The target is a VOC domain-containing protein from Roseobacteraceae.

Target sequence: MIPVLAVEDPAAARDRLAKDLGFAPMAAGKMALGGSRVAVVRAGDVPPGMLRMRLDHVAFATADADRSCADLLARGAALAPAFTPDGPRDIPEFWDSGVRFVFFAGPEGWPVEFCARNGTPGRTGHDHYAIRTPELVPMAKRLAALGAETIATHRLSPATGPVEVRFLALGDTMFELFDEGPFPEPDPDLGWIGLISG

Starting minibinder: MEEVLIKDASKVIPGVGEDEALVLIVDDDGYATPYVVDKSDVDDPENPDVPRSKLRPFPSRISLYALYGLRVVRRR

In silico complex, binder last:
Amino acid sequence: MIPVLAVEDPAAARDRLAKDLGFAPMAAGKMALGGSRVAVVRAGDVPPGMLRMRLDHVAFATADADRSCADLLARGAALAPAFTPDGPRDIPEFWDSGVRFVFFAGPEGWPVEFCARNGTPGRTGHDHYAIRTPELVPMAKRLAALGAETIATHRLSPATGPVEVRFLALGDTMFELFDEGPFPEPDPDLGWIGLISG
Amino acid sequence: MEEVLIKDASKVIPGVGEDEALVLIVDDDGYATPYVVDKSDVDDPENPDVPRSKLRPFPSRISLYALYGLRVVRRR
């Protein structure tokens, strides 16, 4: 599935994805990285057949998050201030041996993650699409109705208290699902607004 | 409700000044709302609590990813 990024300035957004984050342009406003794609649209222009599903962020696999971070900073990319403002971080609870990850500010500030699964070399392309929602059970049921299966459930212990994170696979697509508030009302026309077939 | 104080937040979180600390107010759902406070208002040994009247809203999101591994002081 291809995530849809809705922005005020699609041409500038595509240029930034290419220059700062290393995406290659494709037909019909799509951008490619490592065999994965994103679709860039103007705010209000909903692609035909889009499944409306707000994503907190999109994540790409990397073999080395520190190398990716250094390379992207050298291109002029900016770390995402809400996520990893000082560079790569670790979550030891994820998977068998944890992850090392870093977030960058994508076009218009919409977050893009690069994630390395420790002990799992050679991963490229898609890692996960994140859904941040107060409605974990209803969202997990919606994903299951589409054919997704729960692959893992992890409990994180950030400073603010425990957060359960669920990973659900729908074919080759991995969803990361978690409840971390508060949830201000989003602009429905902006950001990672949904998924299309691809 | 719990309070999480991060005195060295200016080293990691953009928008927190060197003379400010970050305070997270955690509600009954576990949701943290960020505020800033002057360090002088939370370093007073005669007033160990975070003075609510001194908290200023921090307008930017701070995700759990930004906070992972930071030194914190939990209060109440």

All structures and effects on binding here are computed, not measured, and reflect a model's judgment of the interface.

What happens if the binder takes Leu67→Val + Tyr68→Trp?

Prediction: It ranks far worse than the starting design, which is the reference until something beats it. Binder Leu67 only grazes the target, but Tyr68 rests against target Ile91, Leu156, Ser157 and Pro158 and hydrogen-bonds to Glu93. The variant cannot be placed reliably, perhaps because tryptophan is bulkier and lacks the hydroxyl.

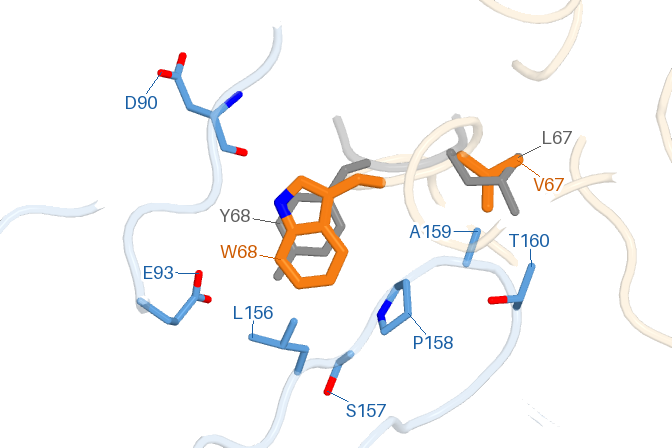
Leu67→Val + Tyr68→Trp near target Glu93 and Pro158, with old side chains gray, new ones orange and target residues blue. Only one of the repeated predictions is pictured each time, with dashes for its possible hydrogen bonds; a bond that most other predictions lack is treated as absent in the text.

How does Thr33→Tyr + Leu64→His fare?

Prediction: It comes out about level, so the reference stays. In the binder's second helix, His64 keeps leucine's contacts with target Pro158, Val163 and Glu180 and adds Phe178, suggesting room for a polar ring. Binder position 33 only brushes target Pro182 either way.

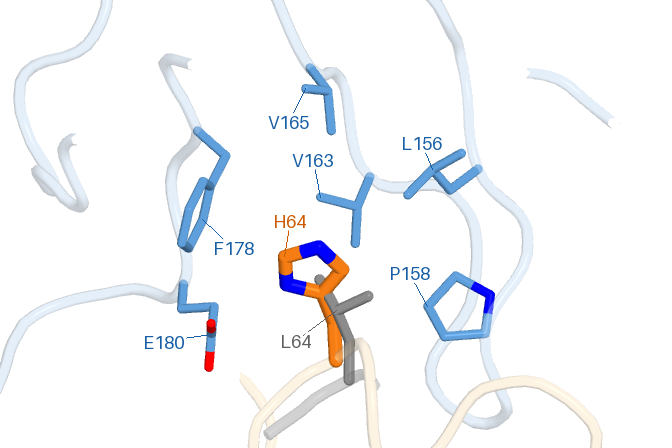
Leu64→His beside target Pro158, Val163, Phe178 and Glu180.

What about Val26→Arg + Leu67→Tyr?

Prediction: A much weaker binder is expected. Binder Val26 leans on target Thr160, which Leu67 also skims. The variant's pose is uncertain, but two larger side chains may crowd this target loop.

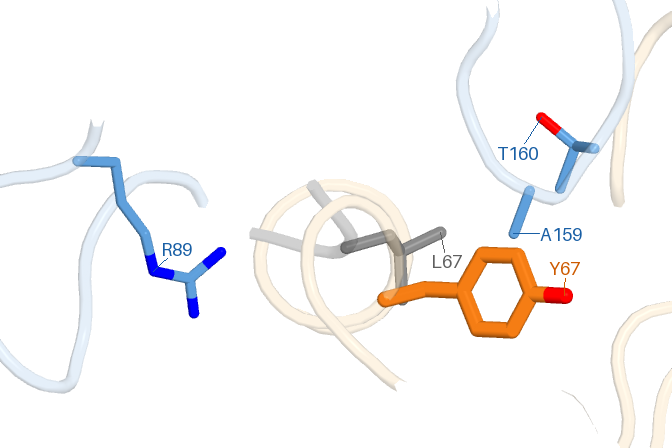
Leu67→Tyr overlaid on the reference pose, near target Arg89 and Thr160.

Does Val12→Ser + Val37→Ile change anything?

Prediction: This step comes out ahead and becomes the reference. In a binder loop, Ser12 hydrogen-bonds to target Asp86, plausibly suiting that carboxylate better than nonpolar valine does. Binder Ile37 makes no lasting contact, while Val4, Pro14 and Leu64 gain packing against the target. Neither edit can be credited alone.

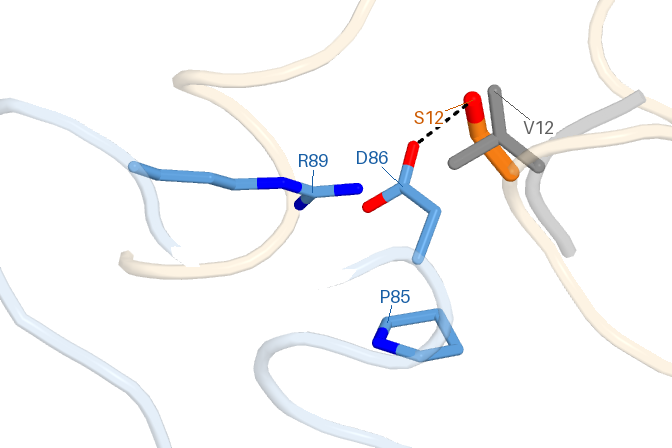
Val12→Ser beside target Pro85, Asp86 and Arg89.

Where does Ala32→Arg + Leu67→Ala land?

Prediction: It falls far behind. Binder Ala32 and Leu67 both touch target Thr160, and Leu67 also meets Pro158. No dependable pose emerges; arginine may be too long for this spot, while alanine probably gives up leucine's packing.

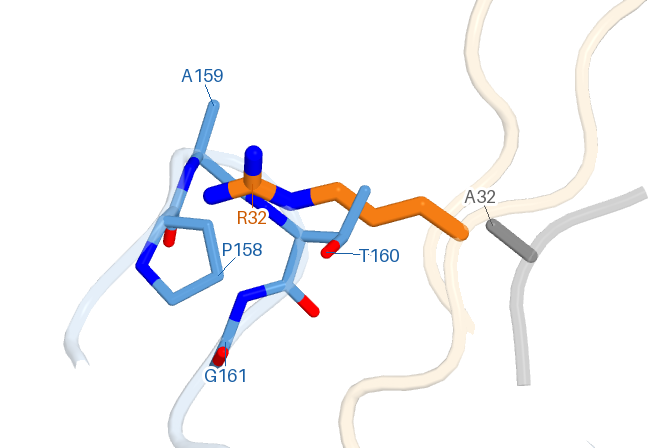
Ala32→Arg overlaid on the reference pose, near target Pro158 through Gly161.

What follows from Lys7→Ala + Phe58→Tyr?

Prediction: The pair is expected to help, and both edits join the reference. Neither position steadily touches the target, before or after. Binder Leu5 takes over from Leu24 against target Thr160, while binder Ser12 loses its hydrogen bond and Val4 its packing. These contacts do not explain the gain.

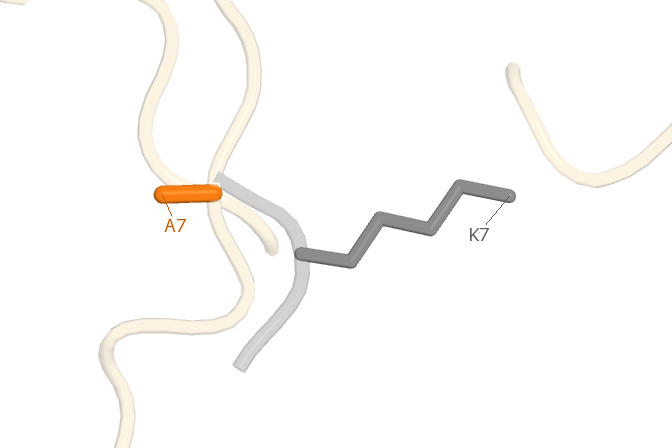
Lys7→Ala, with no target residue close enough to draw.

How does Leu24→Asn + Ala66→Glu compare?

Prediction: It ranks far worse. Binder Leu24 is peripheral, but Ala66 sits against target Phe83, and its backbone hydrogen-bonds to Phe83 and Arg89. A long, charged glutamate may not fit so close in, though the variant gives no trustworthy pose to check.

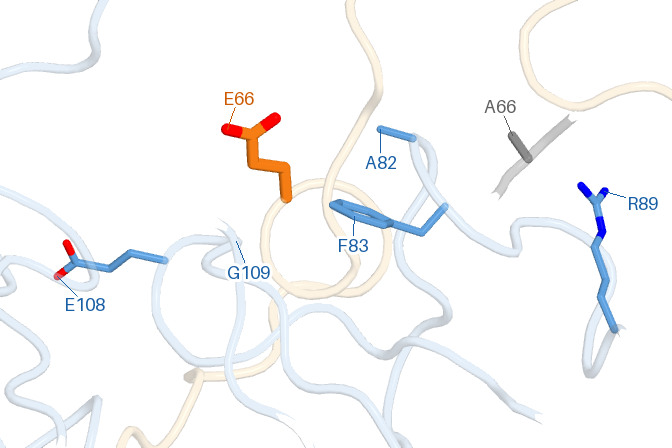
Ala66→Glu overlaid on the reference pose, near target Phe83 and Arg89.

What does Tyr31→Asn + Tyr65→Ile do?

Prediction: It is expected to hurt greatly. Binder Tyr65 nestles among target His57, Phe83, Ile91, Phe101, Phe103 and Phe178 and hydrogen-bonds to Glu176. Binder Tyr31, on the third strand, lies along target Asp179 through Pro182. Removing both rings probably costs extensive packing, and the binder's placement becomes uncertain.

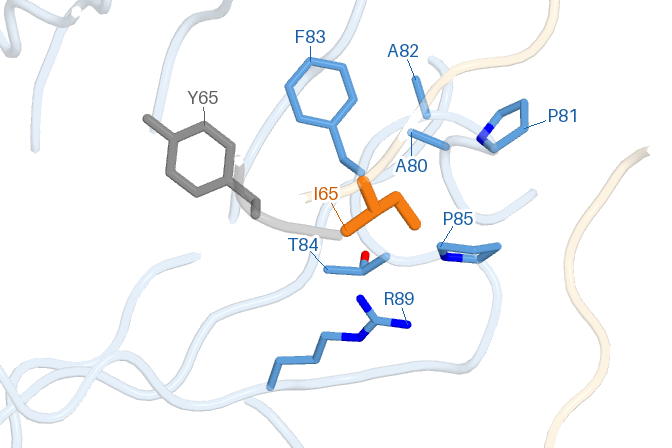
Tyr65→Ile overlaid on the reference pose, near target Phe83 and Arg89.

And Ile62→Pro + Tyr68→Trp?

Prediction: This design comes out far behind, with no reliable pose. Binder Ile62 hardly meets the target, though proline could distort its loop. Tryptophan again displaces the tyrosine that bonds to target Glu93, making it a suspect, although it is not tested alone.

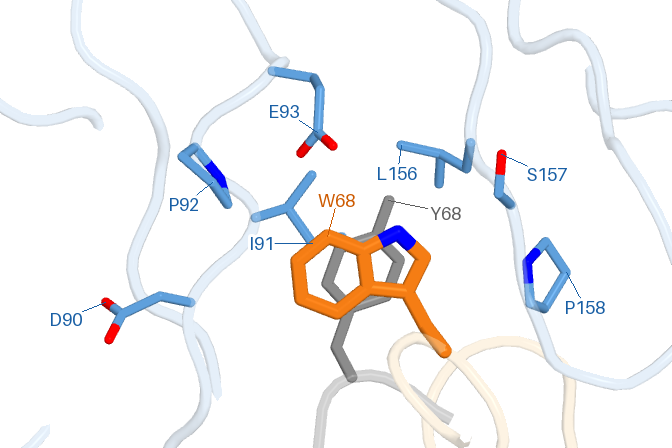
Tyr68→Trp beside target Ile91, Glu93 and Leu156.

What is the effect of Leu5→Asn + Arg61→Met?

Prediction: Binding is expected to be much weaker. The binder's loop residue Arg61 forms salt bridges with target Asp56 and Glu180, which neutral methionine cannot make. Binder Leu5's contact with target Thr160 may also go, but the new arrangement is unresolved.

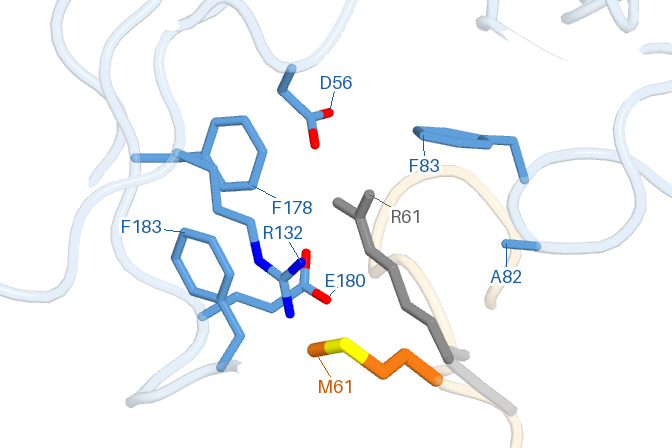
Arg61→Met overlaid on the reference pose, near target Asp56, Arg132 and Glu180.

How does the binder respond to Ala32→Leu + Ser63→Gln?

Prediction: It ranks far worse and cannot be positioned with confidence. Binder Ser63 hydrogen-bonds to the backbone of target Ala82 through both backbone and hydroxyl, while binder Ala32 abuts target Thr160. Larger side chains may disrupt either close approach.

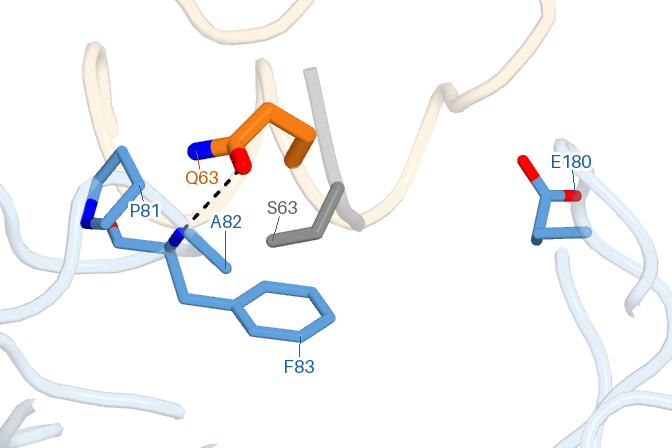
Ser63→Gln beside target Ala82 and Phe83.

What comes of Tyr65→Met + Gly69→Glu?

Prediction: The step is expected to hurt badly. Binder Met65 still reaches target Phe101 and Phe103 but loses His57, Phe83, Ile91, Phe178 and the bond to Glu176, apparently underfilling the pocket. Binder Glu69 gains packing against target Arg89 and a bond to Asp90's backbone, yet brings its negative charge close to that aspartate's.

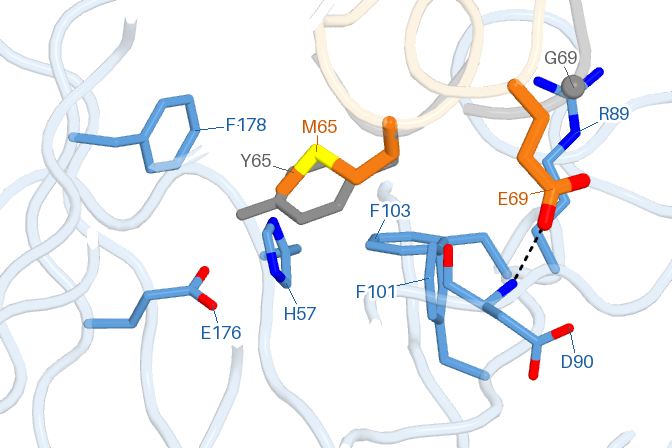
Tyr65→Met + Gly69→Glu near target Arg89, Asp90, Phe101 and Phe103.

Does Lys11→Arg + Tyr31→Phe make a difference?

Prediction: It comes out far behind. Binder Phe31 keeps the ring's packing but lacks the hydroxyl that bonds to target Asp179, a likely cost. Other changes could contribute: binder position 11 loses its faint touch on target Asp86, and binder Leu64 leaves target Pro158.

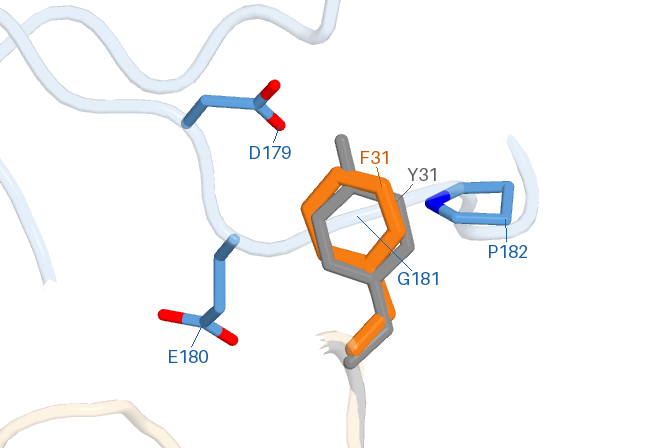
Tyr31→Phe along target Asp179 through Pro182.

Where does Tyr68→Leu + Gly69→Tyr rank?

Prediction: It ranks far worse, without a settled pose. Leucine cannot reproduce binder Tyr68's hydrogen bonds to target Glu93 and the Ser157 backbone. A ring replacing binder Gly69 might also crowd target Arg89.

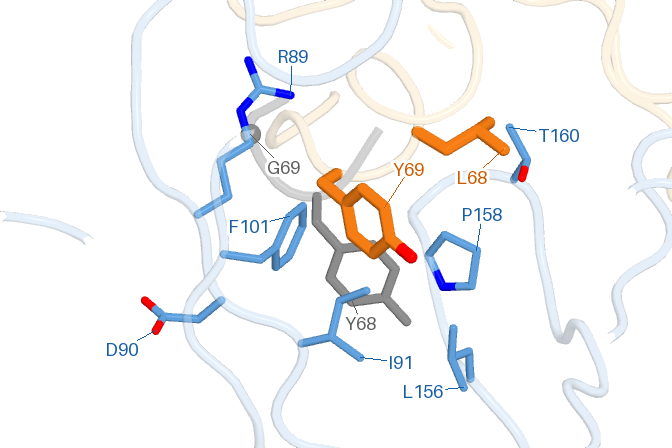
Tyr68→Leu + Gly69→Tyr overlaid on the reference pose, near target Arg89, Ile91 and Leu156.

Suppose the edits are Ser12→Phe + Arg61→Glu?

Prediction: A far weaker binder is expected. Binder Ser12 now only grazes the target, whereas Arg61 pairs with target Asp56 and Glu180. Reversing its charge plausibly turns attraction into repulsion, although the pose is too uncertain to show it.

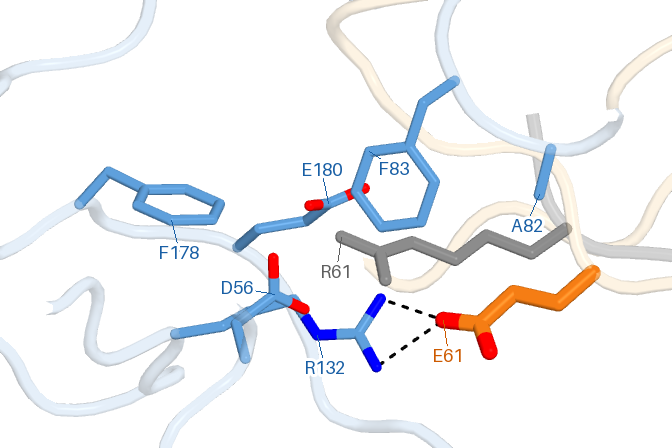
Arg61→Glu near target Asp56, Arg132 and Glu180.

What about Glu3→Gln + Val72→Asn?

Prediction: It ranks better and becomes the reference. Neither new residue steadily touches the target. Binder position 72 gives up target Ala159, which binder Leu5 and Val73 now meet. Binder Tyr68 gains packing against target Arg89, while binder Ala66 loses its bond there and Ala32 leaves target Thr160. These mixed shifts offer no clear cause.

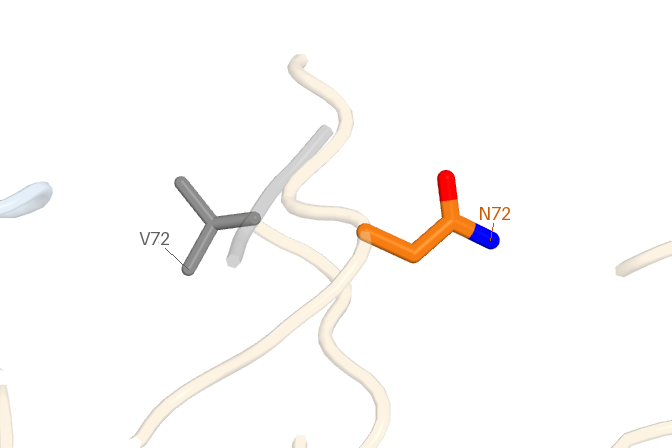
Val72→Asn with the old binder overlaid on the new pose and no target residue close enough to draw.

How does Tyr65→Phe + Tyr68→Glu fare?

Prediction: It falls far behind, with no dependable placement. Binder Phe65 lacks the hydroxyl for target Glu176, and binder Glu68 would replace a well-packed ring with a negative charge near target Glu93. Either could be responsible.

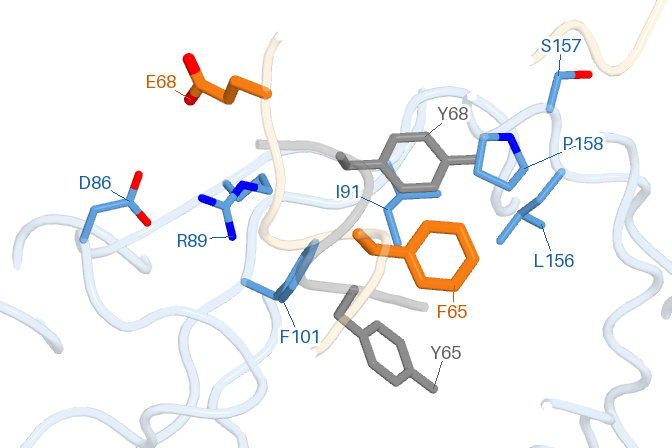
Tyr65→Phe + Tyr68→Glu overlaid on the reference pose, near target Ile91, Phe101 and Leu156.

The best design overall carries Glu3→Gln + Lys7→Ala + Val12→Ser + Val37→Ile + Phe58→Tyr + Val72→Asn. It comes out far ahead of the start in the prediction, with a confidently modelled interface.

Final sequence: MEQVLIADASKSIPGVGEDEALVLIVDDDGYATPYVIDKSDVDDPENPDVPRSKLRPYPSRISLYALYGLRNVRRR

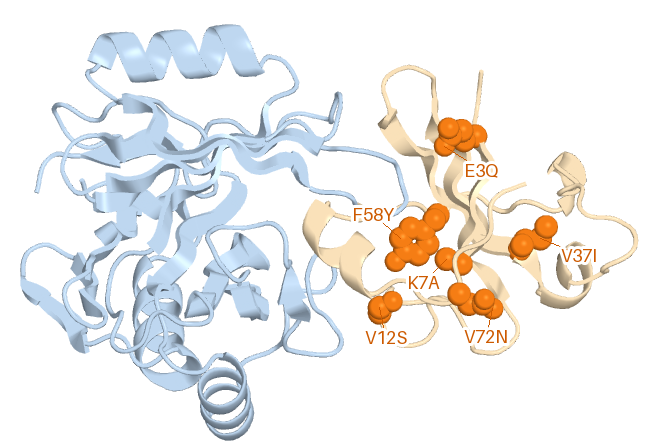
The final complex, with the target pale blue, the binder pale orange and side chains that differ from the start as orange spheres.

The predictions favor a binder built around positions 61 to 68. Its Tyr65 fills the target's aromatic pocket and bonds to Glu176, while its Tyr68 lies against target Ile91, Leu156 and Pro158 and bonds to Glu93. Binder Tyr31 repeats the pattern at target Asp179: a ring for packing and a hydroxyl for an acidic partner. The favored binder also keeps positive Arg61 facing target Asp56 and Glu180, small residues at 32, 63, 66 and 69, and leucine at 67, while position 64 appears to accept leucine or histidine.

Because edits come in pairs, these preferences are inferences. They argue against replacing the three tyrosines, removing the charge at binder position 61, or adding bulk beside target Phe83 and Thr160. The predicted gains come from edits at the rim or away from the interface, with the central side chains kept.